Fitting a two-helix minibinder to a peptidase inhibitor

How does a helix grip a surface where small greasy side chains sit among charges and exposed backbone? Covering the greasy parts is favorable, but any polar group that loses its water needs a new partner. That is the problem posed by this site on an I78 family peptidase inhibitor from Sphingomonas.

The target sequence, which may be one domain of the protein: MMKAFPLVALTLLACAPQPPLPGPAGKACSTARLGKLTGKVATVGLANEALKRSGATTSRAIGPGDAVTMDYRADRLNIHLDAKGNVDHFTCG

The starting design, a 94-residue minibinder: SELEELIELYERLQQIFLRRMRNSFDNLVDQIKLAKKTKDSSKKIRKENKKEIKKTAKNIMKDALRMMKRLLELEEEIEEAAEEEEEEEEEEEQ

Co-folded model of the target and the binder:
């Protein structure tokens, strides 16, 4: 069962239609490589490095109490700041 | 036809250019907003933020010039193809 599962999943991916992209088309966004950037001062240079590591095409900084739009963009990195301007965490969306 | 294919290519490249410029300017605006949110940081950090914003703006200009050059080259190809079609139509009418 386990050895056959990867082959079936690969076959299904080759035959499936691609899902529609939410929002503007772009590159994928991942937070997997961003952990070491948390807790640091959110400089423009840090934001650019985070953007590069995430694969996103755009970013935005979100401070405490900022209004957050309800739009979802698969290629956008959200940089959540604490009250001191340090990076609290990252999300994609 | 070759003319129709070139026009379709031009339109596709133009849309890619416009989307890329919009994303690039949105990123530049976000960098400026971030620099404002960290204005109370050290003088060193404020200086580095300013340097990075200028670098981003410079790169946007370089990208725009490169893509405009490609669009201009394609416009010339379109003009050549359109002239060839006009000449062929005149020969067929005679």
């Amino acid at each position: 069962m386990m050895k056959a599962f990867p082959l079936v999943a690969l076959t299904l991916l080759a035959c499936a239609p691609q899902p529609p992209l939410p929002g503007p088309a772009g590159k994928a966004c991942s937070t997997a490589r961003l952990g070491k950037l948390t807790g640091k001062v959110a400089t423009v240079g840090l934001a650019n490095e985070a953007l590069k590591r995430s694969g996103a095409t755009t970013s935005r900084a979100i401070g405490p109490g900022d209004a957050v739009t309800m739009d979802y963009r698969a290629d956008r990195l959200n940089i959540h700041l604490d009250a001191k301007g340090n990076v609290d965490h990252f999300t994609c969306g | 036809s070759e003319l129709e294919e070139l026009i379709e290519l031009y339109e596709r490249l133009q849309q890619i250019f416009l989307r890329r410029m919009r994303n690039s300017f949105d990123n530049l605006v976000d960098q400026i907003k971030l620099a404002k949110k960290t204005k109370d940081s050290s003088k060193k950090i404020r200086k580095e933020n300013k340097k990075e914003i200028k670098k981003t703006a410079k790169n946007i200009m370089k990208d725009a010039l490169r893509m405009m050059k490609r669009l201009l080259e394609l416009e010339e190809e379109i003009e050549e193809a359109a002239e060839e079609e006009e000449e062929e139509e005149e020969e067929e009418e005679q």

Every structure and outcome here comes from a prediction model, and none has been measured in the lab.

At the start, the binder's first helix runs past the target's Thr58, Arg60 and Ala61 and reaches Asp66. Its second helix lies against the stretch from target Val41 to Asn48. Each round mutates the best design so far and is compared with it.

What does N49T do in the binder's second helix? It is predicted to be strongly deleterious. Asn49 rests against target Val44 and hydrogen bonds to its backbone, whereas the threonine variant has no reliable binding pose. Threonine is polar too, but it is shorter and branches close to the main chain, so it may be unable to make the same bond.

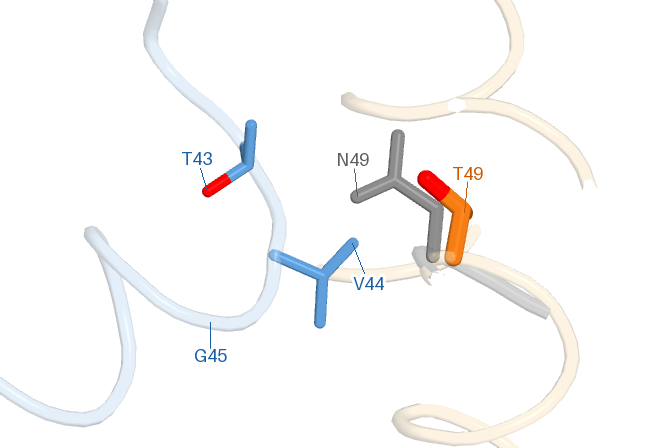
N49T laid onto the earlier pose near target Thr43, Val44 and Gly45, with the old side chain in gray, the new one in orange and the target in blue. Each close-up shows one of several predicted models, with close polar atoms joined by dashes; the description keeps to bonds found in a majority of the models.

What about N49Y together with Q31K in the first helix? This pair is also predicted to be strongly deleterious. Both original residues touch target Val44, with Gln31 hydrogen bonding to target Asn48 and Asn49 to the Val44 backbone. With a ring and a positive charge replacing these amides, the model cannot place the binder confidently. Either mutation could be responsible.

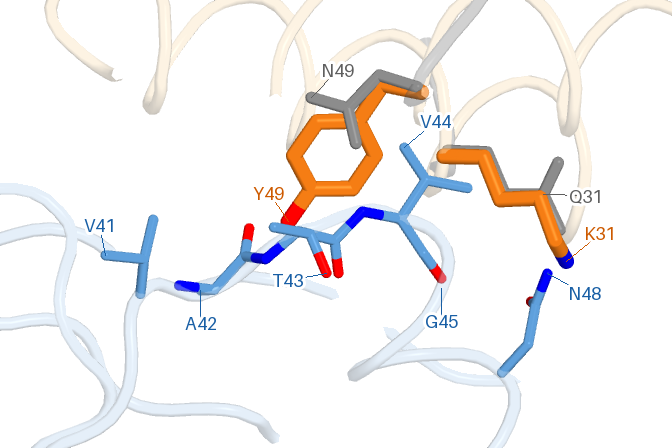
N49Y and Q31K laid onto the earlier pose, beside target Val41 through Gly45 and Asn48.

How do E11Q and D30N, both acid-to-amide swaps in the first helix, fare? Together they are predicted to be beneficial, and both are kept. Asp30 simply lies against target Arg60, while Asn30 also touches Ser59 and hydrogen bonds to its backbone, perhaps because an amide can donate to a carbonyl. Position 11 has no steady contact either way. The pose shifts too: binder Gln15 meets target Gln18 and Leu21, and binder Lys37 trades its hydrogen bond to target Ala61 for packing. The credit cannot be assigned to one mutation.

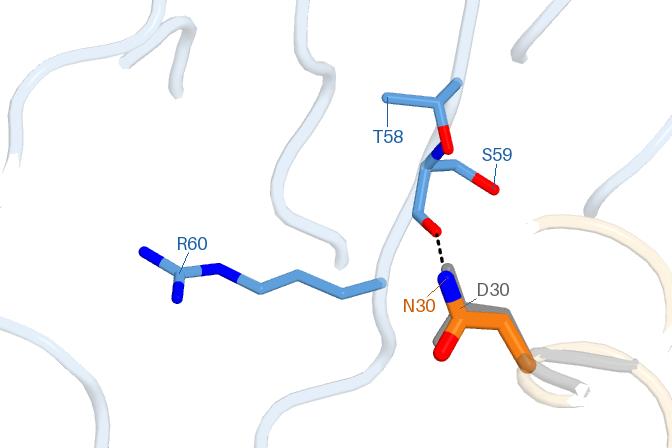
D30N beside target Thr58, Ser59 and Arg60, with the old binder laid onto the new pose.

What happens when D26E lengthens an acid in the first helix? The prediction is beneficial, and Glu26 joins the best design so far. Asp26 has no lasting contact, but Glu26 lies against target Thr58 and forms a salt bridge with Arg73. The extra methylene probably gives the same charge enough reach. Next door, binder Asn27 gains hydrogen bonds to the backbone of target Thr57 and Ser59, although binder Gln15 loses its bond to target Gln18.

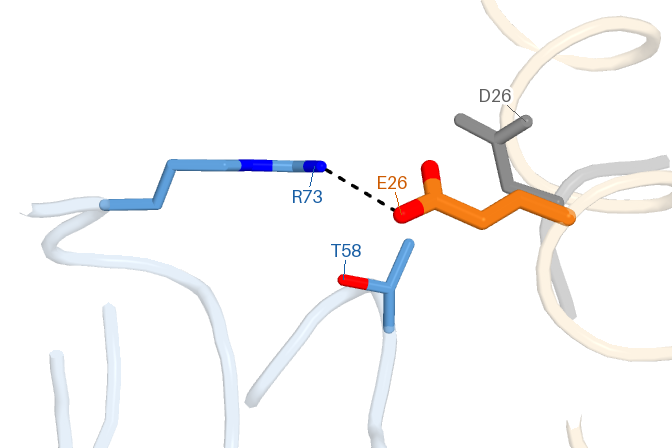
D26E with target Thr58 and Arg73.

What comes of R20E in the first helix and E76A in the second? The pair is predicted to be neutral and is not kept. Neither position holds onto the target before or after, which may be why reversing one charge and removing another matters little. Binder Asn27 does lose its bond to the target's Ser59 backbone.

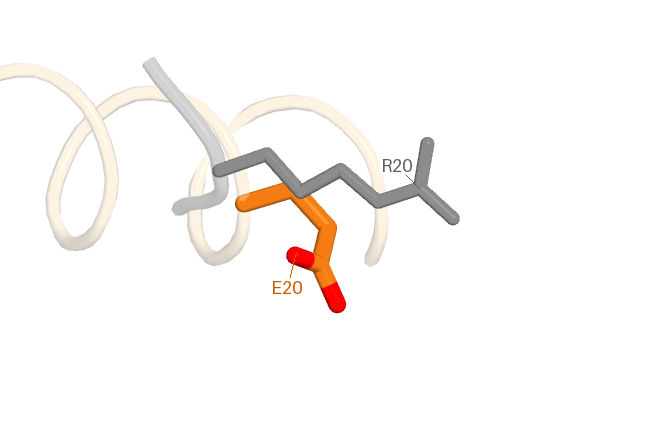
R20E, with no target residue close enough to draw.

How does the first helix respond to L34P? The predicted effect is strongly deleterious. Leu34 covers target Ala42, Val44 and Ala61, a small hydrophobic patch, and the proline variant finds no dependable pose. Proline offers less greasy surface and lacks the backbone NH that a helix needs, so both the packing and the helix may suffer.

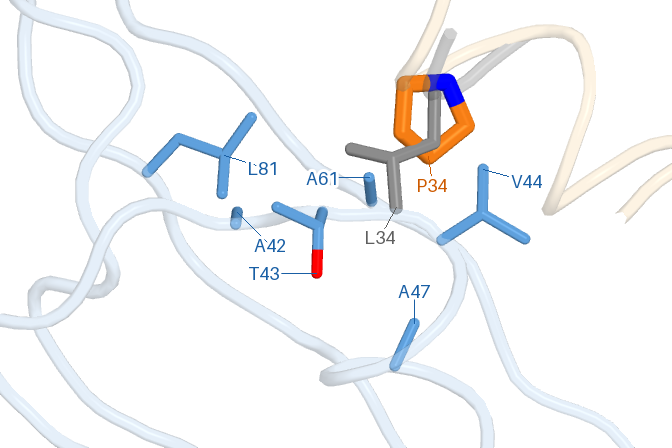
L34P laid onto the earlier pose, among target residues including Ala42, Val44, Ala61 and Leu81.

What follows from L71I in the second helix? It is predicted to be neutral, and leucine stays. The pose moves, but neither isomer makes steady contact with the target, so there is apparently little to gain or lose at the interface.

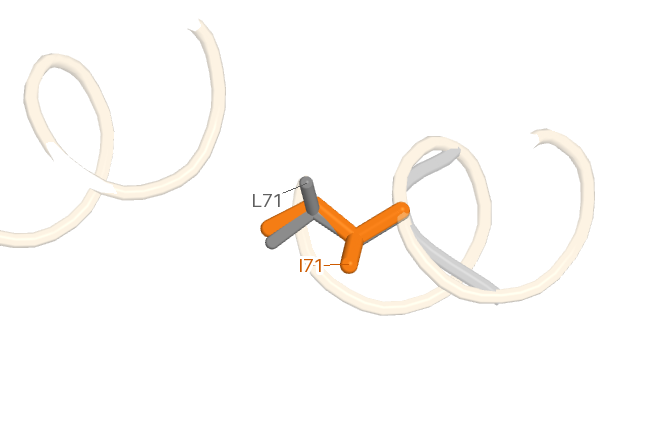
L71I with the old binder laid onto the new pose and no target residue near enough to draw.

What if R12Q in the first helix is paired with A82Y in the second? The combination is predicted to be deleterious. Position 12 has no stable contact as either residue. Ala82 has none either, and Tyr82 only grazes Met2 and Lys3 at the target's N-terminus. These contacts do not explain the decline or show which mutation causes it.

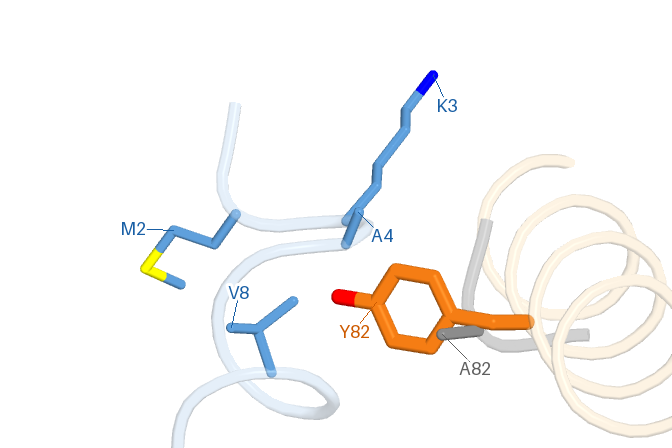
A82Y near target Met2, Lys3, Ala4 and Val8.

How does R19V play out in the first helix? It comes out neutral in the prediction and is set aside. Arg19 brushes target Leu21 and Pro22, while Val19 settles against Leu21, a natural hydrophobic partner. As the pose shifts, binder Asn30 gains a hydrogen bond to target Thr58, but binder Asn27 loses its contacts with Thr57 through Ser59. The gains and losses may cancel.

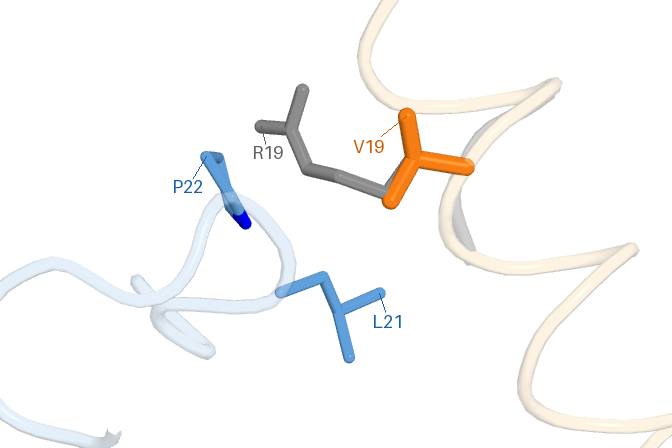
R19V beside target Leu21 and Pro22, with the old binder laid onto the new pose.

What does N49D bring to the second helix? The mutation is predicted to be neutral, so Asn49 remains. Like asparagine, aspartate touches target Val44 and hydrogen bonds to its backbone, and it also touches Thr43. Binder Thr38 and Arg46 pick up nearby contacts, while Asn27 loses its hold. Aspartate shares asparagine's shape and can likewise accept a bond from a backbone NH, suggesting that geometry matters more than charge here.

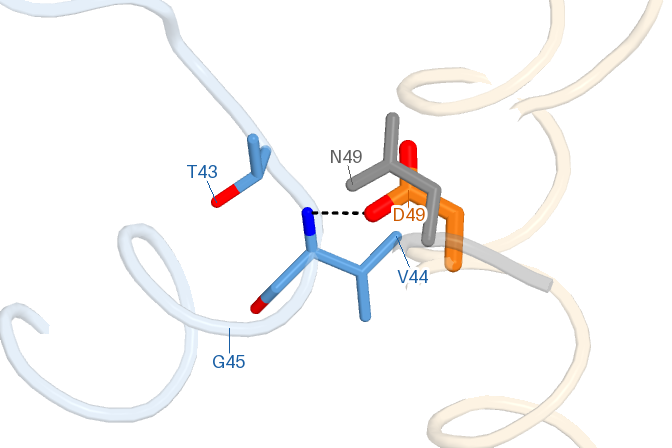
N49D with target Thr43, Val44 and Gly45.

What about E86S, in the binder's acidic C-terminal stretch? Its predicted effect is neutral, and it is not carried forward. Neither glutamate nor serine engages the target steadily, so this charge seems to contribute little.

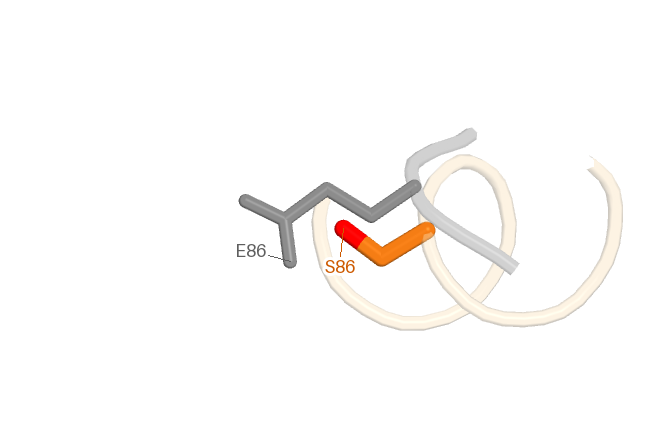
E86S with the old binder laid onto the new pose and no target residue close enough to draw.

How does N27W fare in the first helix? The model predicts it to be deleterious. Asn27 lies on target Thr58 and bonds to the backbone of Thr57 and Ser59. Trp27 instead rests on target Leu51 and hydrogen bonds to Asn48, while binder Ile45 loses touch with target Val41. Other variants give up the Asn27 contacts with little predicted cost, so the bulk of the ring may be the larger problem.

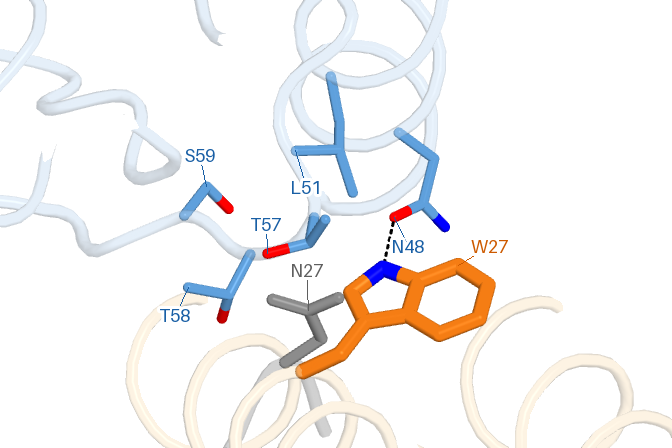
N27W with target Asn48, Leu51, Thr57, Thr58 and Ser59.

What happens with K37Y, further along the first helix? This mutation is predicted to be deleterious. Lys37 lies against target Ala61 and Leu81 and forms a salt bridge with Asp66. Tyr37 touches Gly63 and Leu81 and hydrogen bonds to Asp66, but an uncharged hydroxyl is probably a poorer partner for that acid. The pose also shifts, pulling binder Glu26 off target Thr58 and binder Leu34 off target Ala42. New hydrogen bonds from binder Asn30 and Lys33 apparently do not compensate.

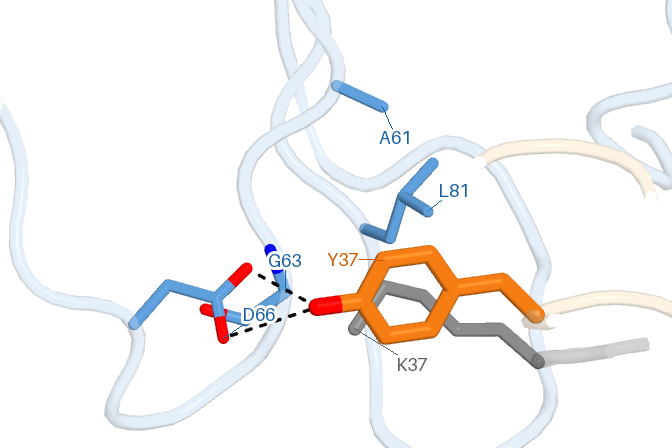
K37Y with target Ala61, Gly63, Asp66 and Leu81.

What is the effect of N49F in the second helix? It is predicted to be strongly deleterious. Phenylalanine's side chain cannot replace Asn49's hydrogen bond to the target's Val44 backbone, and no convincing pose emerges. Considering threonine, tyrosine and aspartate as well, this position seems to need a compact polar group of a particular shape.

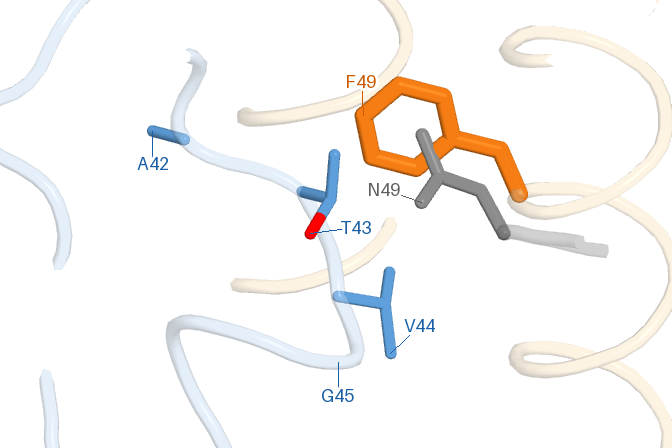
N49F laid onto the earlier pose, beside target Ala42, Thr43, Val44 and Gly45.

Where do Q11H and R19L, both in the first helix, lead? They are predicted to be neutral together, and neither is kept. Gln11 only skims target Leu12, and His11 has no steady contact. Leu19 turns arginine's light touch on target Leu21 into packing. In the shifted pose, binder Asn23 meets target Thr57 but Asn27 loses its contacts, much like the trade seen with valine at 19.

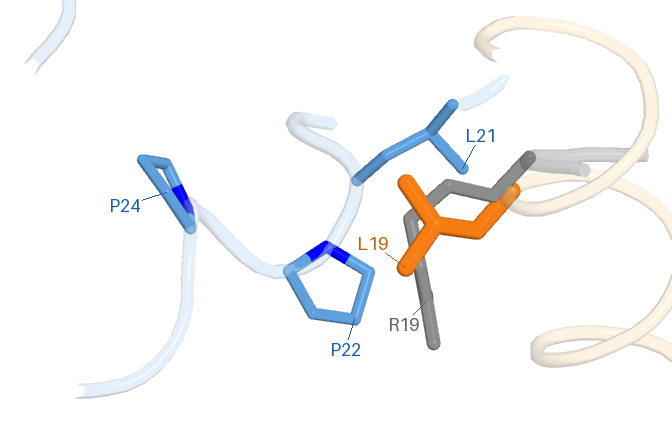
R19L with target Leu21, Pro22 and Pro24.

What if Q11E and E26D restore two starting residues? The result is predicted to be deleterious. Glu11 loses a faint contact with target Leu12, Asp26 loses both Thr58 and the salt bridge to Arg73, and the pose shifts. Because D26E alone is predicted to help, the shorter acid is the likelier cause, though position 11 may contribute.

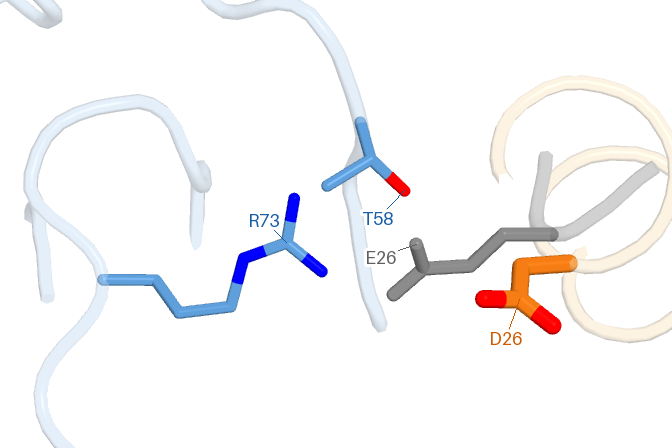
E26D with target Thr58 and Arg73.

How do N23I in the first helix and E52I in the second work out? The pair is predicted to be beneficial, and both are kept. Asn23 touches target Thr58, whereas Ile23 rests on Thr57. Glu52 touches target Val44 and Gly45 and hydrogen bonds to Asn48, while Ile52 keeps only Val44. The pose shifts, and binder Ile53 leaves Val44. Hydrophobic side chains may cover these methyl-bearing residues at a lower cost in displaced water, but neither mutation is tested alone.

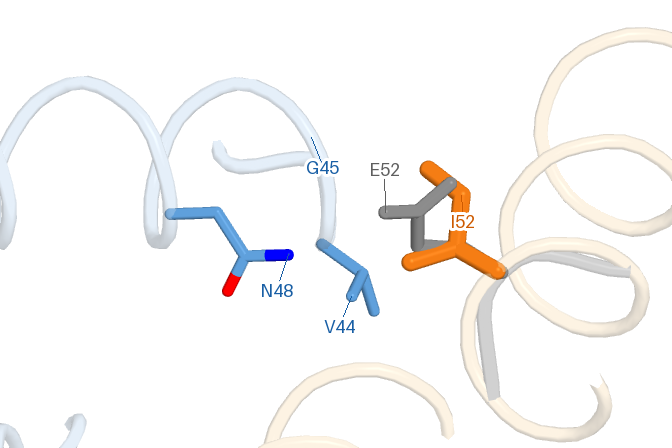
E52I beside target Val44, Gly45 and Asn48, with the old binder laid onto the new pose.

That design is the best overall, carrying E11Q, N23I, D26E, D30N and E52I. Its interface is modelled with confidence, and it is predicted to be far better than the start.

The final sequence: SELEELIELYQRLQQIFLRRMRISFENLVNQIKLAKKTKDSSKKIRKENKKIIKKTAKNIMKDALRMMKRLLELEEEIEEAAEEEEEEEEEEEQ

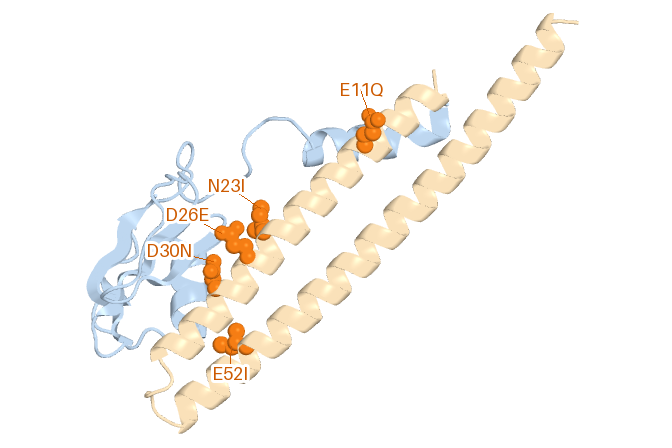
The whole final complex, with the target in pale blue, the binder in pale orange and side chains that differ from the start as orange spheres.

The predictions favor a binder that combines hydrophobic cover with precise polar contacts around target Val44. Binder position 49 needs asparagine or aspartate to meet that residue's backbone. Leu34 covers target Ala42 and Ala61, Ile45 rests on Thr43, and Gln31 touches Val44 while bonding to Asn48. Isoleucines at binder positions 23 and 52, against target Thr57 and Val44, are favored as a pair.

Along the first helix, the predictions favor long charged side chains: glutamate at 26 for target Arg73 and lysine at 37 for target Asp66. Between them, asparagines at 27 and 30 meet the target's backbone at Thr57 and Ser59, though their individual importance is less certain. The changes to avoid are threonine or an aromatic ring at 49, proline at 34, tryptophan at 27, tyrosine at 37 and a shorter acid at 26.